Variants of a minibinder against a cellobiose-specific IIB component

The starting design was an 84-residue helical minibinder against component IIB of the cellobiose-specific phosphotransferase system from Clostridium. All structures and binding effects here are model predictions, not experimental findings.

Target sequence: MLKILLCCGGGFSSSALVSRLKKEIIENNMDNEYSIEYSPFLLAKDKTSEFDVIVCCPHLIMSVNNLIKDYNPDIPIYIMPPRMYGLIKAKEVVQDAKDVVDIYNKTKINPVHFPGEDKPLKITRSISYRNANPSYTG

Starting binder sequence: GIKLTPKQEEEFMQNEASLLLIKGALDGMENDPDYKKLEKLFEEYKKKGPKKPLSPELMKIMKKFRKKYVKKKGLTEEQFMAML

Binder helix 1 formed most of the interface. Its K7 made a salt bridge with target D70, while its E11 hydrogen-bonded to target S63 and N66, and its N15 to S63. Further along, binder S18, L19 and I22 surrounded target H59, and binder K23 and L26 covered target R83, Y85 and G86. Binder Q14 and P50 rested against target M62, and the backbone at the end of helix 4 hydrogen-bonded to target G10 and H59. Each round began from the best design so far, called the parent.

1. L84V shortened the binder's last residue, which had only grazed target G9, H59 and L60. The substitution was predicted to boost binding greatly, and the variant became the parent. V84 made a backbone hydrogen bond to target H59, and binder I2 settled against target L42. The smaller side chain probably let the chain end sit more snugly.

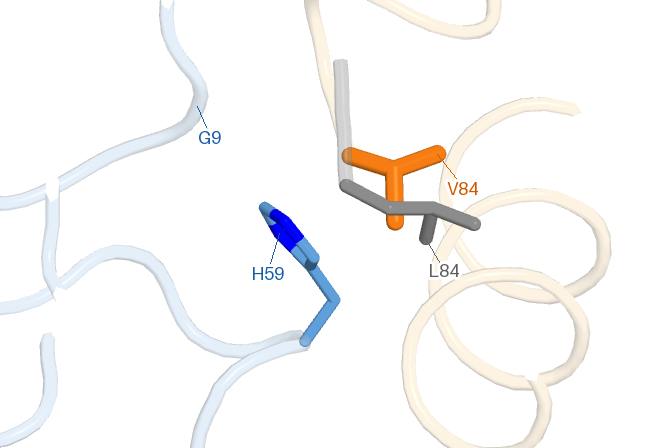
L84V beside target G9 and H59, with the old side chain gray, the new one orange and target residues blue. In every panel, a dashed line is a polar contact in that particular model; the discussion ignores those that don't recur across predictions.

2. L4I changed a loop residue that brushed target L42, and L19Y a helix 1 residue lying against target H59. The pair ranked far worse. I4 had no stable contact. Y19 still met H59, but binder K23 left target Y85, and binder A82 and M83 lost their backbone hydrogen bonds to the target. The bulky ring may have displaced helix 4, though its effect was not isolated.

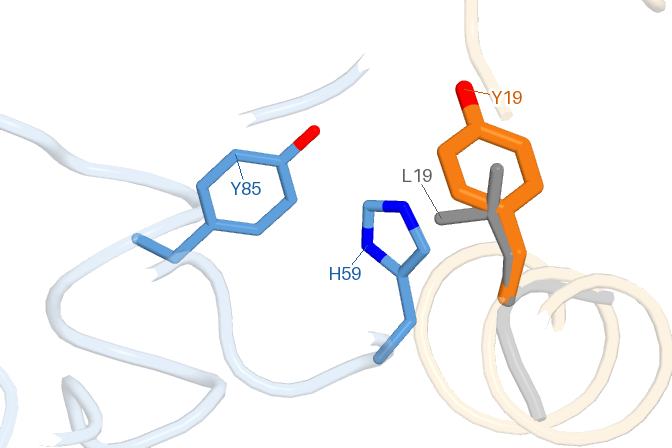
L19Y with target H59 and Y85.

3. K7E reversed the charge paired with target D70, and I22L reshaped the side chain touching target P58, H59 and Y85. The variant came out behind in the prediction. E7 made no lasting contact, and L22 kept P58 but traded H59 and Y85 for target P82. Either the lost salt bridge or the shifted packing could have been responsible.

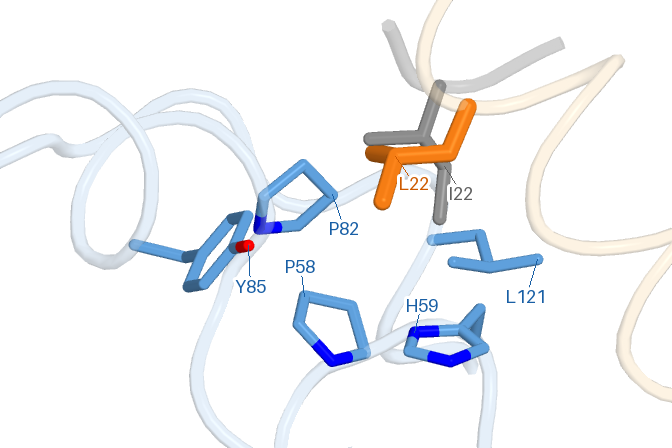
I22L among target P58, H59, P82, Y85 and L121.

4. K7N and K23I replaced the lysines that bridged to target D70 and leaned on target Y85, respectively. The predicted effect was strongly negative. Neither new residue held on to the target, and binder P50 left target M62. Both replacements probably lacked lysine's reach, but their shares of the loss could not be separated.

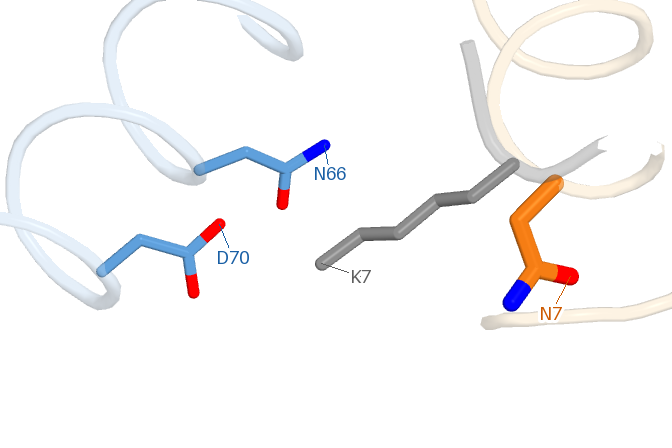
K7N with target N66 and D70.

5. E11N put a shorter, neutral amide in place of the glutamate hydrogen-bonded to target S63 and N66. The variant was far inferior by the score. It could not be placed reliably on the target, so its contacts were unknown. Those bonds plausibly needed glutamate's length, its carboxylate or both.

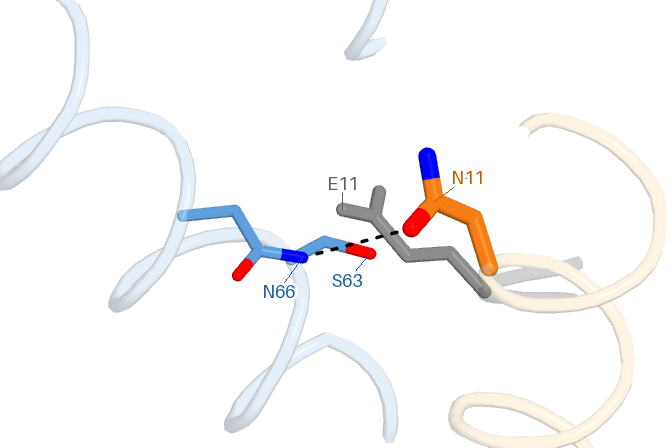
E11N with target S63 and N66.

6. K73Q neutralized a helix 3 residue that had no persistent target contact. The prediction was essentially level, and the parent was kept. Q73 also stayed clear of the target, which may explain the tolerance. Elsewhere, binder A82 gained a backbone hydrogen bond with target G11, while binder K23 lost touch with target Y85.

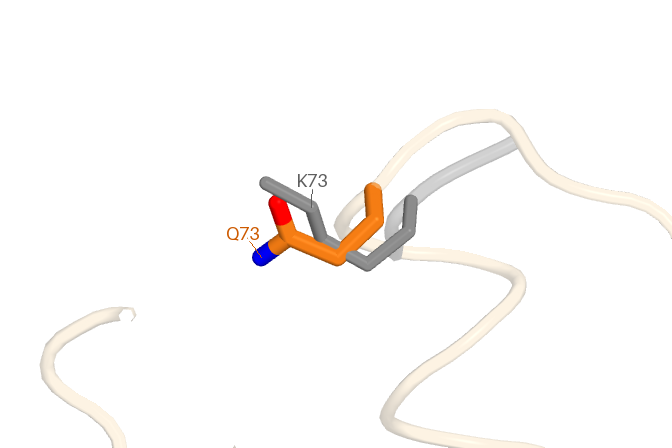
K73Q, with no target residue near enough to draw.

7. K7M exchanged the lysine paired with target D70 for an uncharged side chain of similar shape. This was predicted to diminish binding sharply, and no dependable arrangement of the complex emerged. As a lone substitution, it suggested that the amino group mattered. Charge alone, however, did not explain why the reversal in round 3, alongside I22L, had cost less.

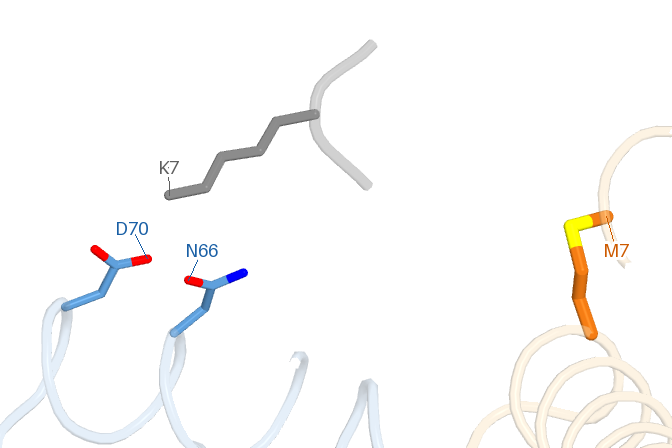
K7M overlaid on the parent's pose, near target N66 and D70.

8. N15S trimmed the residue that rested on target L60 and hydrogen-bonded to target S63. It came out far behind in the prediction, with its placement uncertain. Serine can also form hydrogen bonds, but was probably too short to do asparagine's work here.

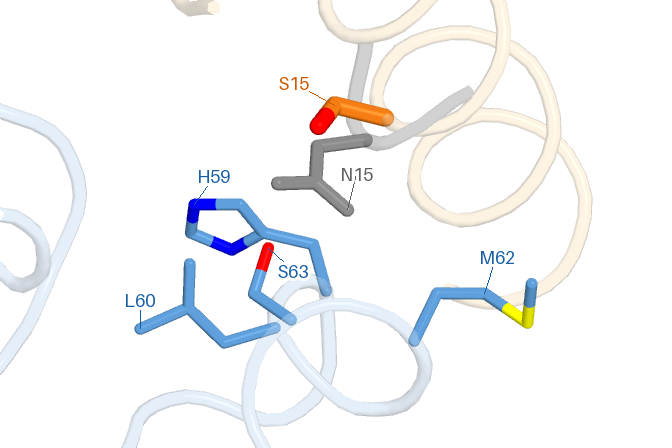
N15S with target H59, L60, M62 and S63.

9. V84H introduced an imidazole ring at the terminal residue, whose backbone bonded to target H59. The variant ranked much worse. H84 lost that bond and only skimmed target G9. Binder A82 lost its bond to target G10, and binder I2 and K23 parted from target L42 and Y85. The ring seemed too large or too polar for this spot.

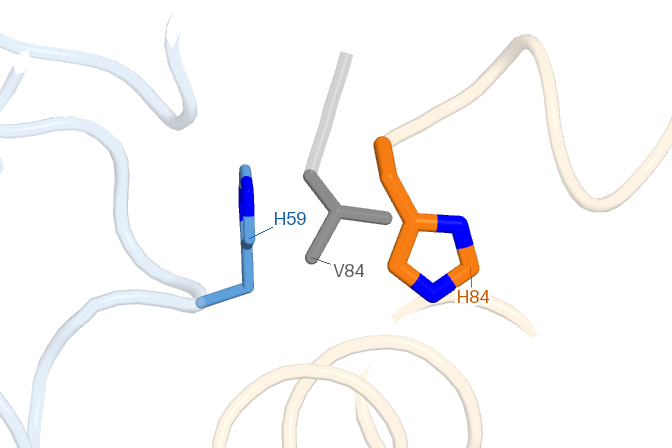
V84H beside target H59.

10. I22V shortened the residue lying on target P58, H59 and Y85, while K51F replaced a loop lysine near the like-charged target K69. The result was inferior by the score. F51 met target N66, binder E39 formed a salt bridge with target K122, and binder A82 bonded to target G11. However, V22 and binder K23 both lost Y85, and binder I2 and N15 lost target L42 and L60. The lost packing may have outweighed the gains, though neither substitution was tested alone.

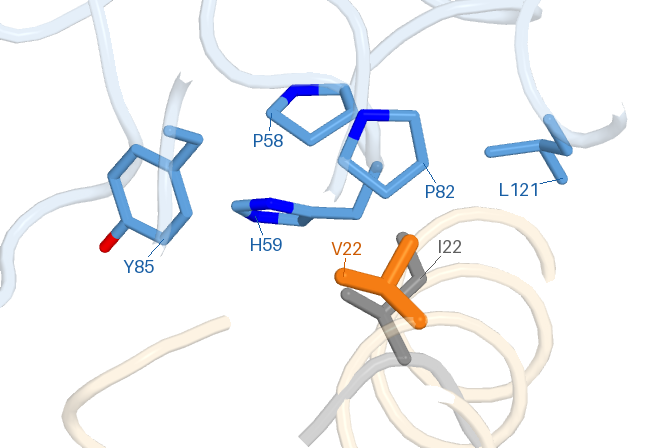
I22V among target P58, H59, P82, Y85 and L121.

11. V84D placed an acid at the chain end, where valine's backbone bonded to target H59. The predicted effect was heavily negative, and the binder's position was left unresolved. A charged group was probably costly to bury where a small hydrophobic one had fitted.

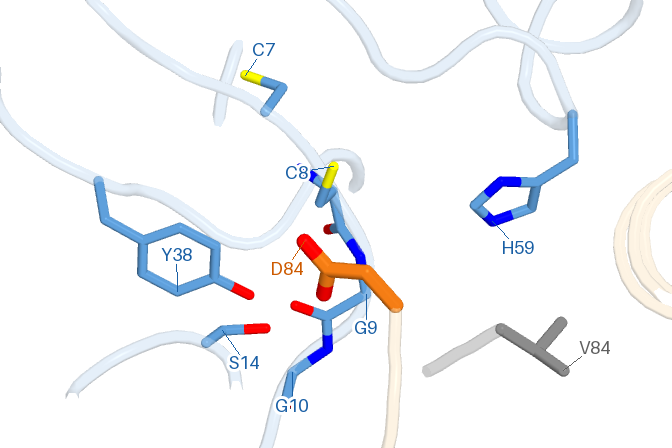
V84D overlaid on the parent's pose, with target residues including C8, G9, G10 and H59.

12. E11F swapped the hydrogen-bonding partner of target S63 and N66 for an aromatic residue. It ranked far below the parent and yielded no trustworthy model of the complex. A phenyl ring cannot replace those bonds, which likely left this polar patch unsatisfied.

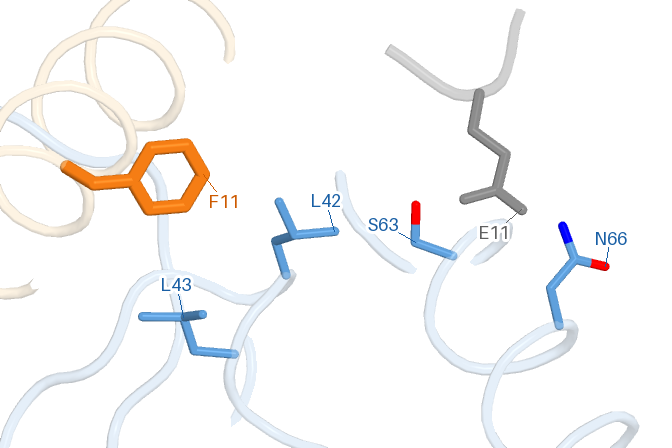
E11F overlaid on the parent's pose, with target L42, L43, S63 and N66.

13. Q8M altered a glutamine resting on target L42, and E11R reversed the charge facing target S63 and N66. Together they were predicted to diminish binding greatly, and no reliable contacts could be read. Arginine donates hydrogen bonds where glutamate accepts them, a plausible mismatch, although Q8M may also have contributed.

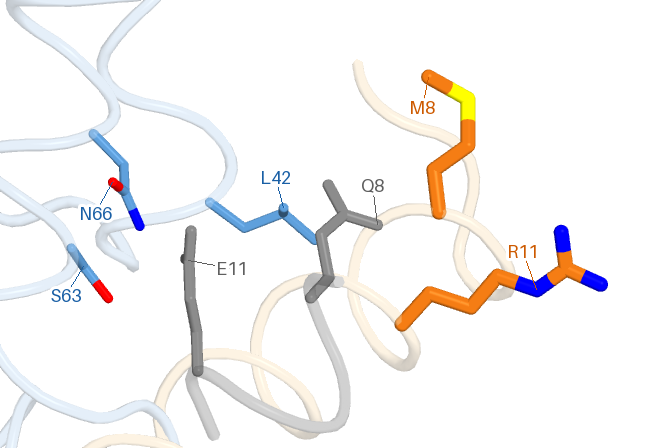
E11R and Q8M overlaid on the parent's pose, with target L42, S63 and N66.

14. V84N gave a neutral amide to the residue bonded through its backbone to target H59. The variant was far inferior by the score and had no well-defined position on the target. Since asparagine is uncharged, polarity or shape seemed a better explanation than charge alone for the losses at position 84.

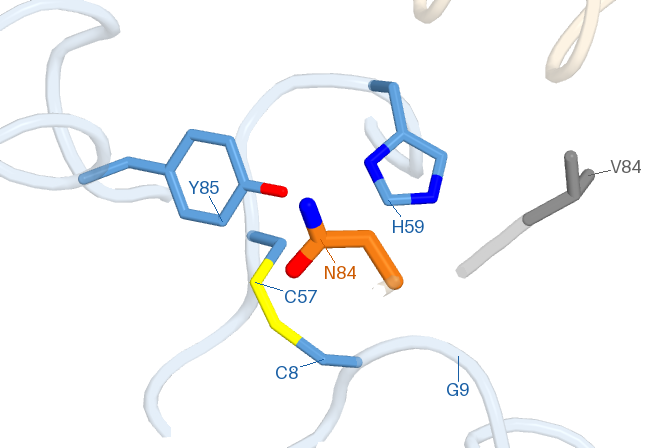
V84N overlaid on the parent's pose, with target C8, G9, C57, H59 and Y85.

15. L4I changed the leucine grazing target L42, and V84L restored leucine at the terminus bonded to target H59. The pair came out behind in the prediction. I4 had no consistent contact, and L84 only brushed target G9, G10, H59 and L60. Binder K7 and I22 gained packing against target N66 and L121, but binder A82 lost its bond to G10. This fitted the preference for valine in round 1, though the gap was smaller here.

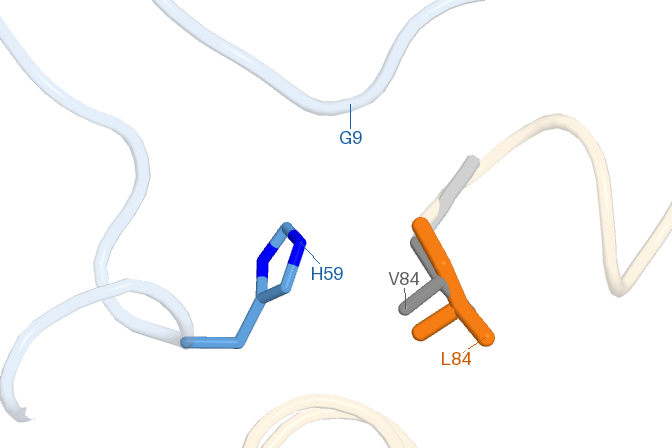
V84L with target G9 and H59.

16. S18Q lengthened a helix 1 residue touching target H59, and K46M replaced a helix 2 lysine with no regular target contact. The variant was superior by the score and became the parent. Q18 kept H59 and also reached target L121, while M46 lay against target M62. Either added contact could have helped by covering more hydrophobic surface, and the round did not distinguish them.

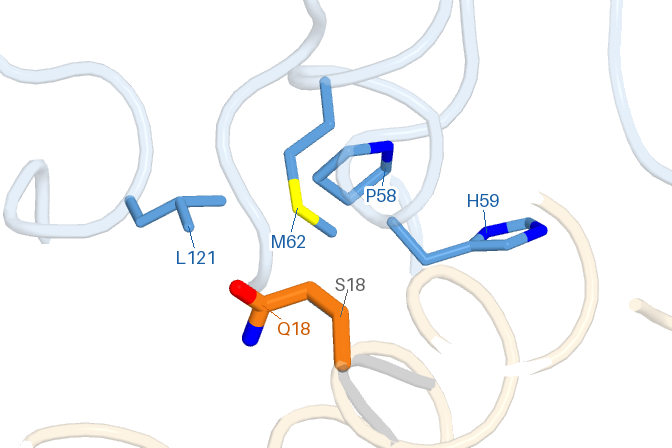
S18Q with target P58, H59, M62 and L121.

17. L19N replaced a leucine that now touched target H59 and Y85, and F42Y added a hydroxyl to a helix 2 ring resting on target M62. The predicted effect was strongly negative, and the complex could not be modelled with confidence. Both substitutions put polar groups into largely nonpolar contacts, so either might have caused the loss.

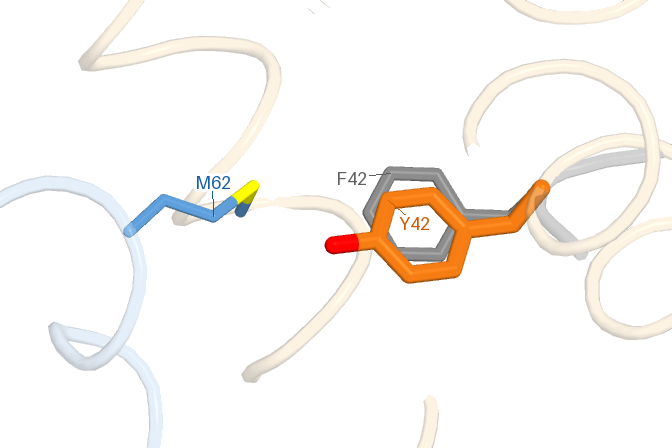
F42Y overlaid on the parent's pose, beside target M62.

The best design overall came from round 16 and carried L84V, S18Q and K46M. It ranked far better than the start, and its interface was predicted with confidence.

Final binder sequence: GIKLTPKQEEEFMQNEAQLLLIKGALDGMENDPDYKKLEKLFEEYMKKGPKKPLSPELMKIMKKFRKKYVKKKGLTEEQFMAMV

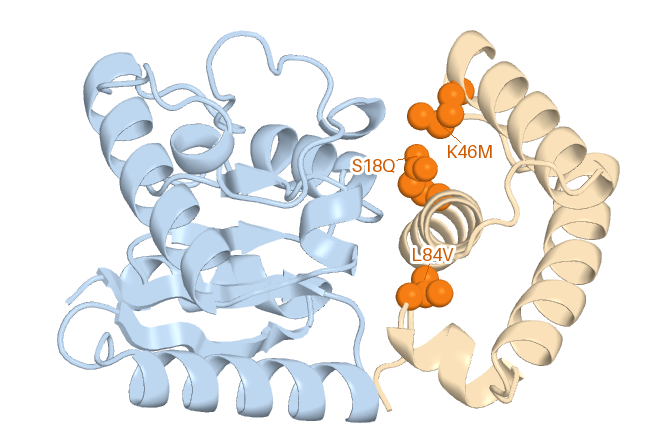
The whole final complex, with the target pale blue, the binder pale orange and the side chains changed from the start as orange spheres.

For this target, the predictions favored a binder whose helix 1 offered polar groups first and hydrophobic packing further along. Target S63 and N66 were best served by glutamate at binder position 11, with asparagine at 15 also bonding to S63. Around target P58, H59 and Y85, the preferred set was binder L19, I22 and K23, although these were varied only in paired substitutions. Lysine was favored at binder position 7, even though its salt bridge was not among the final contacts.

The predictions also favored binder Q18 and M46 as a pair, reaching target L121 and joining binder Q14 and F42 around target M62. At position 84 they preferred compact, hydrophobic valine, with the backbone of binder residues 82 to 84 bonded to target G10 and H59. The changes to avoid were larger or polar residues at 84, shorter, aromatic or positive ones at 11, a shorter one at 15, loss of the lysine at 7 and, less certainly, added bulk or polarity at 19 and 42 or reshaping at 22.